The target is a type II bacterial toxin-antitoxin system ParE-like toxin domain-containing protein.

Target sequence: MSKDLLPYQLSKRAGKRLKKIRNSDQPLYQKMNEVITSIRIDPDIGEAKKGDLKGYSCVDVHHRGTNYEICYTVEENEEGELVLVVLLGPRENFYPELKRYLGL

Starting nanobody, numbered sequentially: EVQLVESGGRLVRTGGSLRLSCAASGRISSIALMGWFRQAPGKEREVVAAISTSSGTTWHADFVKGRFTISRDNAKNTVYLQMNSLKPEDTAVYYCAAIEKGYYLSDSGNYWGQGTQVTVSS

A model of the two together, with the target as the first chain:
């Protein structure tokens, strides 16, 4: 059975960072969008988090010797499921920042 | 370990149609996505279409929307690319890829087939 891609949204912080990446590193910008597309095709591709971050998933992205993370969750609304991209950025200090952003 | 075998590439005329096949074997239970990529001479490999092996959700690149359709036969573990309204610009080696959970469409660690040549003449 064929299904349409899940709709998605970026958090305010994720959106600002992706815009900065678009302006400074076009290849990384393209790669980040391809990862988001992969998530929209199948949100189970990410690593499900545990503990304080239960309900969130992340995908590791390697680019030119630097590791980046994309963290997302799947939300339900009246129209169905939606991928919310919560945070993206370099892996260094990513998870403490994510917890602060989520108020954890 | 996953093995992928593509078939169906050949010479066709502009406006023609062609169907590519990709048979998967081995440890396929860990594969989350399958897709088609292409590489023309002197150009970087680019993703053409992808399909989820669990949900059947499909995606197609803008440059092939309306012309190419990815599909999957779950019973045969085979993915197809139906290519219609072919243009000379579609000339490339087409590769099947299998993407494990934890990876993504552009990850170089994916499993790849050997490629099948599609040539579109004027």
């Amino acid at each position: 059975m064929s299904k349409d891609l899940l709709p998605y949204q970026l958090s305010k912080r994720a959106g600002k960072r992706l815009k900065k990446i678009r302006n400074s590193d076009q290849p990384l910008y393209q790669k980040m969008n391809e990862v988001i597309t992969s998530i929209r095709i199948d949100p189970d591709i990410g690593e499900a988090k545990k503990g304080d971050l239960k309900g969130y998933s992340c995908v590791d992205v390697h680019h030119r010797g630097t590791n980046y993370e994309i963290c997302y969750t799947v939300e339900e609304n009246e129209e169905g499921e939606l991928v919310l991209v919560v945070l993206l950025g370099p892996r260094e200090n990513f998870y403490p920042e994510l917890k602060r952003y989520l108020g954890l | 370990e996953v093995q992928l075998v593509e078939s169906g590439g050949r010479l066709v005329r502009t406006g023609g149609s062609l169907r590519l096949s990709c048979a998967a074997s081995g440890r396929i239970s860990s594969i989350a996505l399958m897709g088609w990529f292409r590489q023309a001479p002197g150009k970087e490999r680019e993703v053409v279409a992808a399909i989820s092996t669990s949900s059947g959700t499909t995606w197609h690149a803008d440059f092939v929307k309306g012309r190419f359709t990815i599909s999957r036969d779950n019973a045969k573990n085979t993915v197809y690319l139906q290519m219609n309204s072919l243009k000379p610009e579609d000339t490339a080696v087409y590769y099947c890829a299998a993407i494990e959970k934890g990876y993504y469409l552009s990850d170089s660690g994916n499993y790849w087939g050997q490629g099948t040549q599609v040539t579109v003449s004027s």

All structures and binding effects here are computed predictions, not experimental measurements.

## Candidate 1: S108P

Binder residue S108, in CDR3, makes no lasting contact with the target. Does S108P favour or disfavour binding?

It strongly favours predicted binding, and this candidate becomes the working design. P108 makes no lasting contact either, although binder K101 gains a hydrogen bond to the backbone of target D44. Proline restricts backbone motion, so it may hold CDR3 in a shape that suits the target.

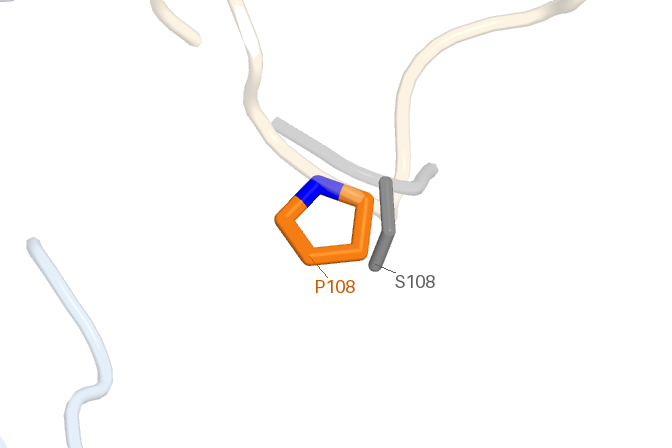
S108P, with the old side chain gray and the new one orange; target residues, blue in close-ups, are too distant to appear here. Only one of the repeated predictions is pictured each time, with dashes for its possible hydrogen bonds; the description keeps to bonds found in a majority of the models.

## Candidate 2: L33I

L33, in CDR1, rests against target S38, I41 and I45. True or false: L33I makes the nanobody a weaker binder?

False; its predicted binding barely shifts, and the working design keeps leucine. I33 holds the same contacts and adds target D42, while other contacts are gained and lost elsewhere. The site seems to accept either of these equally sized hydrophobic side chains.

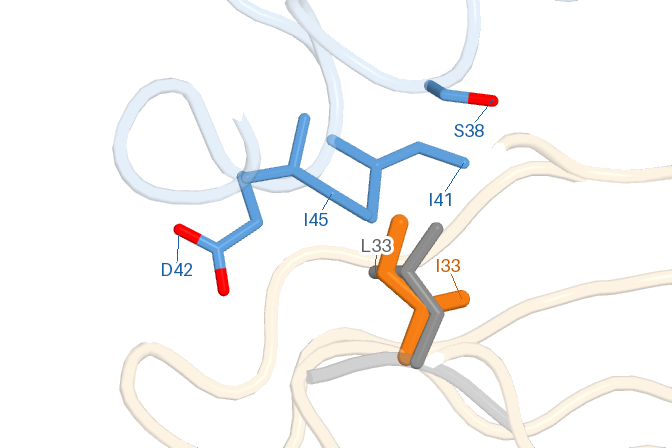
L33I beside target S38, I41, D42 and I45.

## Candidate 3: E100Y

E100, in CDR3, only grazes target I45. If the binder carried E100Y, would its binding get stronger?

No, modelled binding would stay about the same, so E100 remains. Tyrosine also just grazes target I45, which suggests that this side chain has little part in the interface.

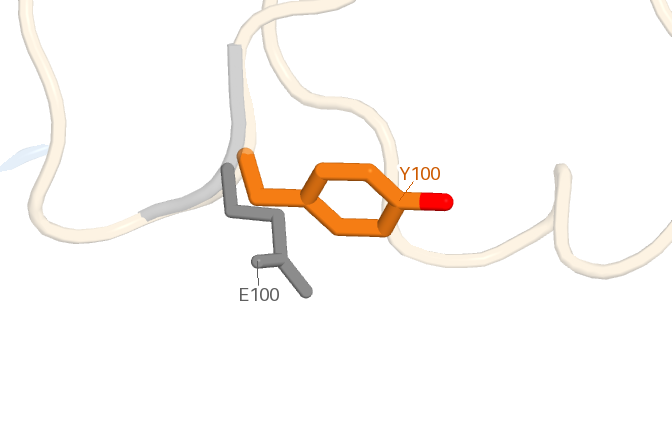
E100Y, with no target residue near enough to be drawn.

## Candidate 4: G56A

G56, in CDR2, brushes target S2 and K3. Would swapping the working design for the G56A variant improve our hit?

No, it is predicted to be a lateral change and is not adopted. Alanine adds only a faint contact with target M1. There appears to be room for a methyl group, but little for it to grip.

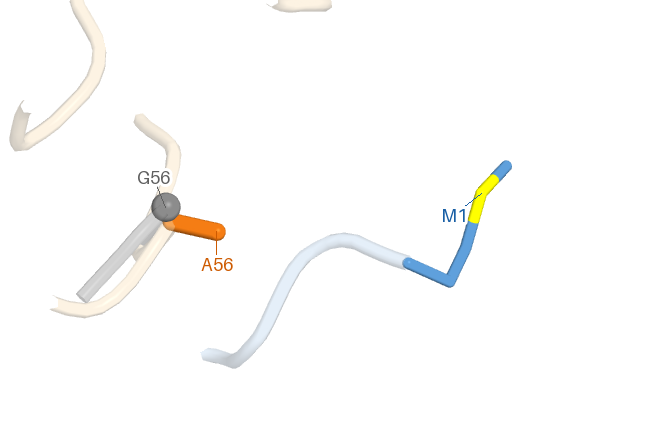
G56A near target M1.

## Candidate 5: T57L+Y103D

T57, in CDR2, lies against target K3, L5 and I41, while Y103, in CDR3, lightly touches target I45 and V59. What is the expected binding outcome of T57L+Y103D?

Probably much diminished binding, so neither replacement is kept. L57 trades target L5 for D4, D103 no longer reaches target V59, and binder K101 loses its hydrogen bond to target D44. Leucine may fit poorly, or aspartate may be repelled by the acidic residues around target I45; the pair does not separate these possibilities.

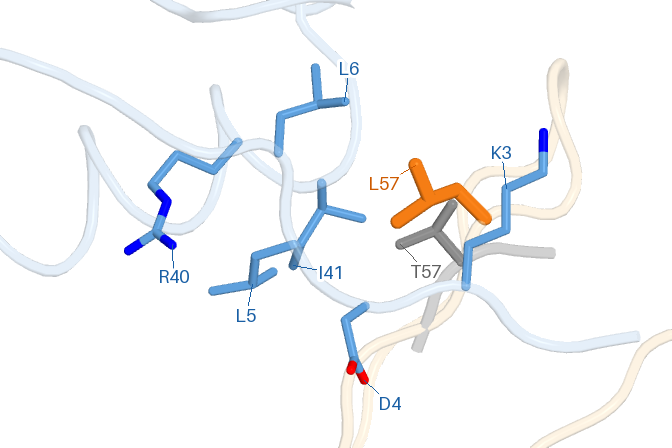
T57L among target K3, D4, L5, L6, R40 and I41.

## Candidate 6: S52Y

S52, in CDR2, makes slight contact with target I41 and D42. Does S52Y favour or disfavour binding?

It heavily disfavours computed binding, and serine stays. The variant cannot be placed reliably on the target, so its contacts are unknown. A plausible reading is that a large aromatic ring does not fit the space a serine occupies.

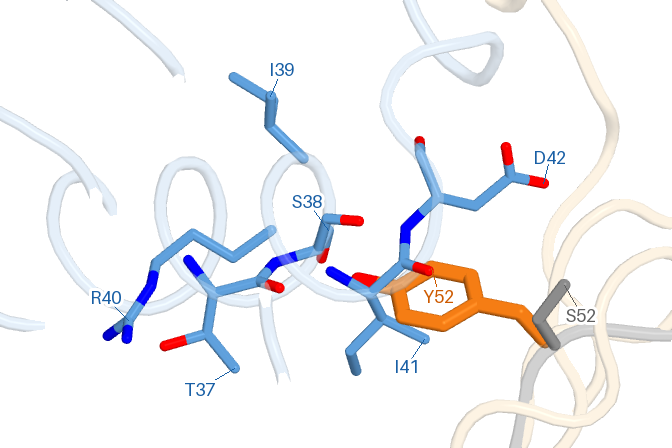
S52Y laid onto the working design's pose, beside target T37, S38, I39, R40, I41 and D42.

## Candidate 7: Y103K

Binder Y103 skims target I45 and V59. True or false: Y103K weakens binding?

False, the nanobody is predicted to bind more strongly, and Y103K joins S108P in the working design. K103 skims the same residues, so contacts do not explain the gain. Its positive charge may complement a target surface that includes D44, E47 and D60. That would agree with the result for T57L+Y103D, though the aspartate is never tested alone.

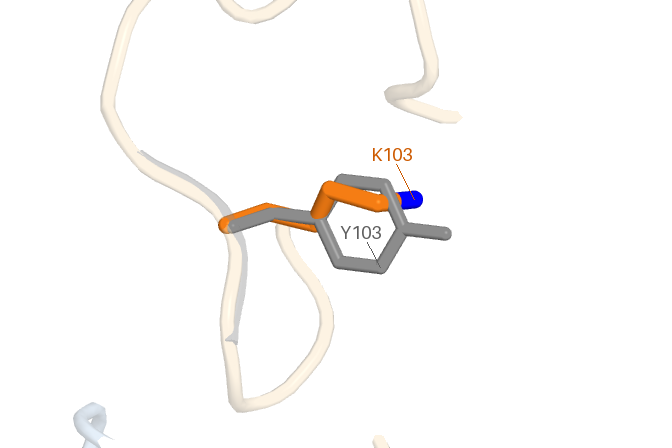
Y103K, with no target residue close enough to show.

## Candidate 8: G102M

G102, in CDR3, forms a backbone-to-backbone hydrogen bond with target I45. If the binder carried G102M, would its binding get stronger?

No, it is predicted to weaken instead, and glycine is retained. M102 keeps the hydrogen bond and adds packing against target E47, so no lost contact accounts for the decline. The loop may prefer glycine's backbone freedom, and a nonpolar side chain beside a glutamate may offer little in return.

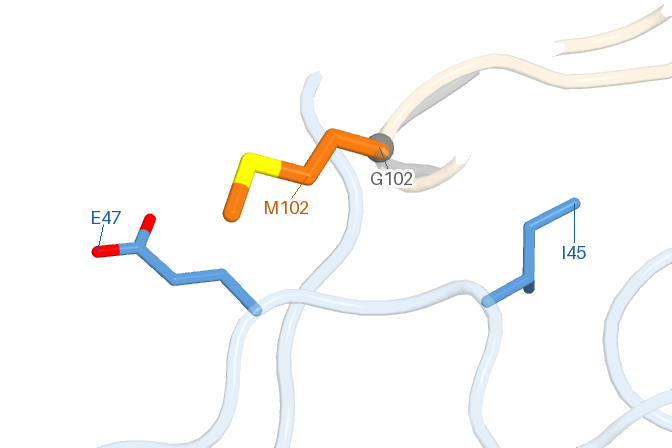
G102M with target I45 and E47.

## Candidate 9: L33F+Y104F

Binder L33 meets target S38, I41 and I45, and Y104, in CDR3, sits against target V35 and V61. Would exchanging the working design for L33F+Y104F improve our hit?

No, the prediction is a large setback, and both replacements are dropped. No dependable model of the complex emerges. Phenylalanine could crowd the site that leucine and isoleucine both fit, or the hydroxyl of Y104 could matter, but neither change can be blamed individually.

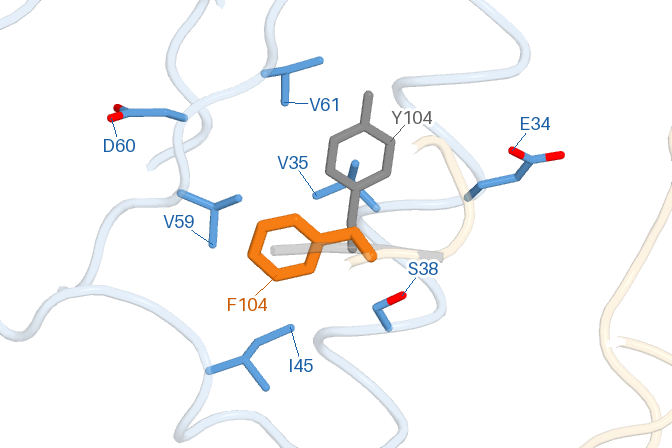
Y104F with target E34, V35, S38, I45, V59, D60 and V61.

## Candidate 10: S29G

S29, in CDR1, has no consistent contact with the target. What binding outcome is expected from S29G?

Probably unchanged binding, so the working design stays as it is. G29 does not engage the target either, and any added flexibility seems to matter little here.

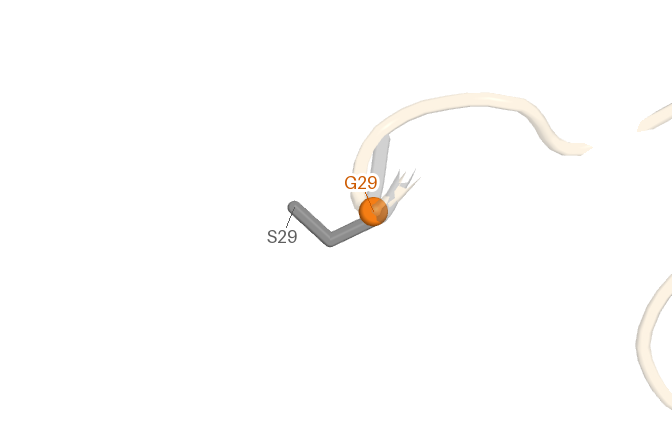
S29G, with no target residue within drawing range.

## Candidate 11: G102R

Binder G102 holds target I45 through a hydrogen bond between their backbones. Does G102R favour or disfavour binding?

It is predicted to do neither and is not carried forward. Like methionine, arginine preserves the bond and lies against target E47. Attraction to that glutamate may repay the cost of giving up glycine, which uncharged methionine could not do.

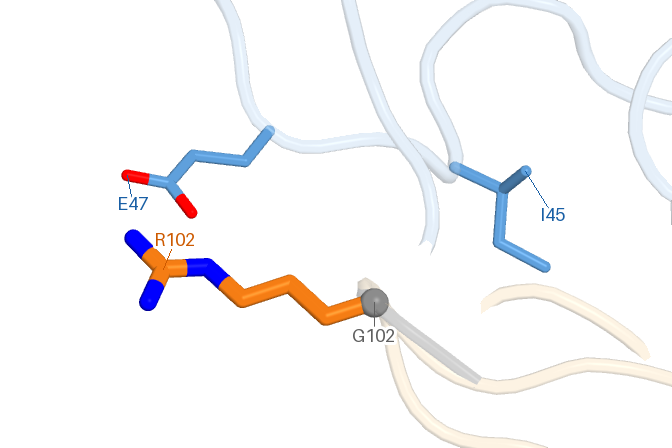
G102R next to target I45 and E47.

## Candidate 12: L105R

L105, in CDR3, leans on target T37, and its backbone hydrogen-bonds to target S38. True or false: L105R makes the nanobody a weaker binder?

True, modelled binding becomes weaker, so leucine stays. R105 loses both interactions and only brushes target H62. Binder S106 also loses a hydrogen bond to target E34, although binder S52 gains one to target D42. The long, charged side chain probably unseats this stretch of CDR3 from the target helix.

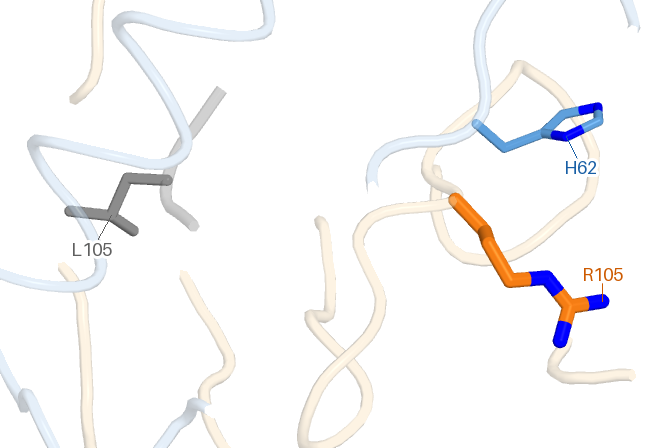
L105R near target H62, with the old binder laid onto the new pose.

## Candidate 13: T57H

In the current working design, T57 nestles against target L5 and I41. If the binder carried T57H, would it bind more strongly?

No, computed binding would weaken, and threonine is kept. H57 retains target I41 but exchanges L5 for K3, while binder S52 gains a hydrogen bond to target D42. Compact threonine may fit this hydrophobic patch better than a larger side chain does.

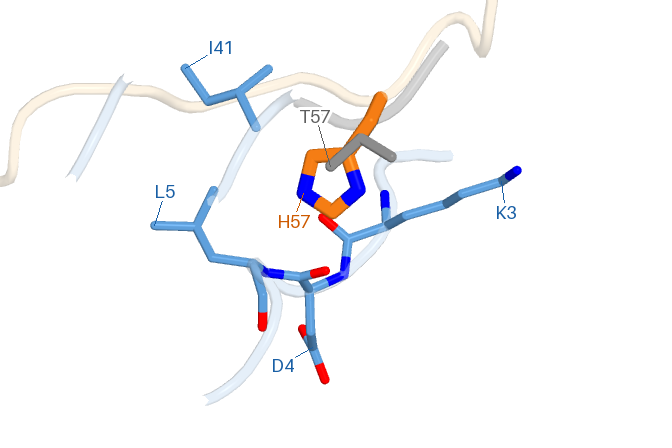
T57H with target K3, D4, L5 and I41.

## Candidate 14: T57M+Y104T

Binder T57 contacts target L5 and I41, and binder Y104 covers target V35 and V61. Would moving to T57M+Y104T improve our hit?

No, it is a severe predicted setback, and the working design stands. M57 keeps its contacts and adds target K3, D4 and L6. T104 touches target V35 and S38 but loses V61. Nearby, binder L105 loses target T37, and binder S106 rests against target E34 without its hydrogen bond.

Threonine may be too short to span both valines, and methionine may be too bulky despite its extra contacts. Their separate effects remain unknown.

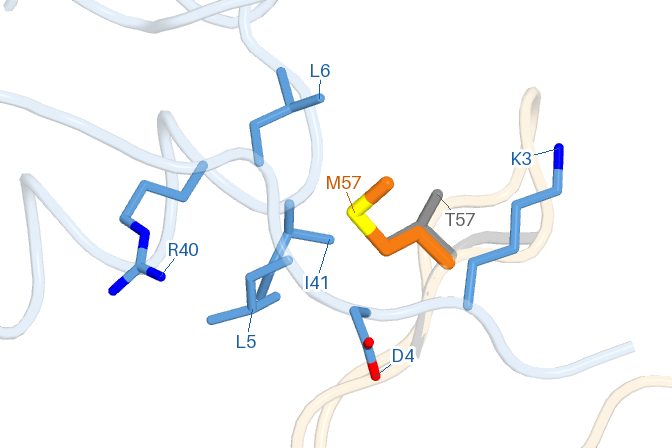
T57M among target K3, D4, L5, L6, R40 and I41.

## Candidate 15: W59I+Y104W

W59, in CDR2, lies across target L5, T37 and I41, while binder Y104 meets target V35 and V61. What is the expected binding outcome of W59I+Y104W?

Probably sharply diminished binding, so the pair is set aside. I59 touches the same residues as before, and W104 adds target K31 and E34, so the contacts alone do not explain the loss. Isoleucine may bury less of its hydrophobic patch, tryptophan may be oversized at position 104, or both.

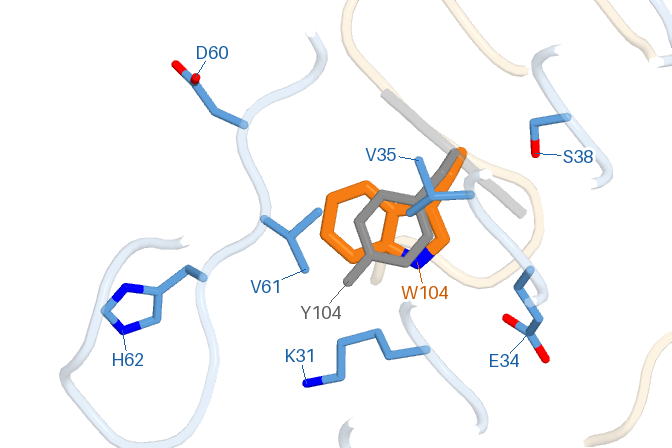
Y104W with target K31, E34, V35, S38, D60, V61 and H62.

## Candidate 16: A32L+L33I

In CDR1, A32 touches target I45, and L33 touches target S38, I41 and I45. Does A32L+L33I favour or disfavour binding?

It favours predicted binding, and both replacements enter the working design. The old contacts persist, L32 adds target D44, and I33 adds target D42. In CDR2, S52 now presses against target I41, and S52 and S54 both hydrogen-bond to target D42.

Fuller packing around target I45 may help seat both loops. L33I alone is neutral in an earlier working design, which points to A32L or to cooperation between the two, but A32L is not tested by itself.

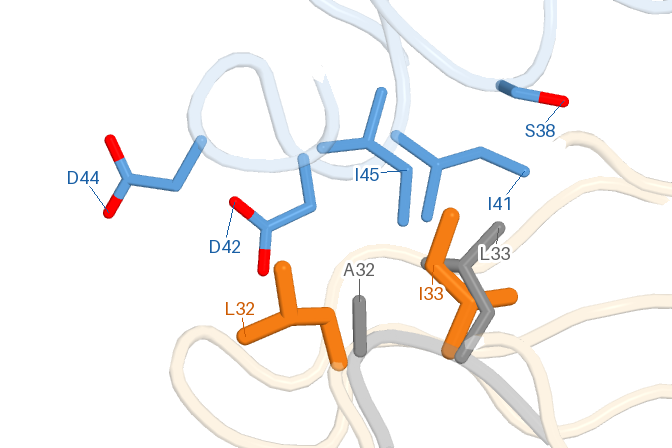
A32L+L33I beside target S38, I41, D42, D44 and I45.

## What the target wants

The best design overall is candidate 16, which carries A32L+L33I+Y103K+S108P. It is predicted to bind far better than the starting nanobody, and its interface is modelled with confidence.

Final sequence: EVQLVESGGRLVRTGGSLRLSCAASGRISSILIMGWFRQAPGKEREVVAAISTSSGTTWHADFVKGRFTISRDNAKNTVYLQMNSLKPEDTAVYYCAAIEKGKYLSDPGNYWGQGTQVTVSS

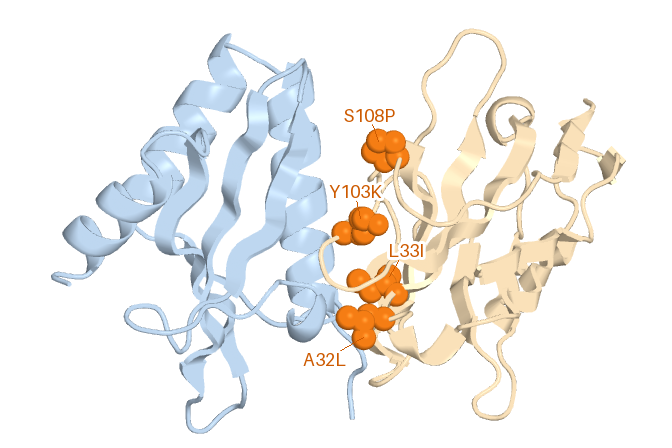
The final complex, with the target pale blue, the binder pale orange and the side chains that differ from the start as orange spheres.

The predictions favour hydrophobic side chains sized to each patch of the target. Aliphatic L32 and I33 in the binder cover the region around target I41 and I45. Compact T57 and broad W59 cover target L5 and I41, Y104 spans target V35 and V61, and L105 meets target T37.

Hydrogen bonds surround this packing. The binder's small polar S52 and S54 engage target D42, and its S106 engages target E34. Binder K101 reaches the backbone of target D44 and G46, while the backbones of binder T58 and G102 pair with target K3 and I45, respectively. The predictions also favour proline at binder position 108 and lysine at 103, perhaps for loop shape and charge, although neither makes much contact.

They disfavour tyrosine at binder position 52, histidine at 57, methionine at 102 and arginine at 105. Every candidate that replaces W59 or Y104 also fares far worse, but always with two replacements together, so keeping those aromatic residues is a precaution rather than a demonstrated need.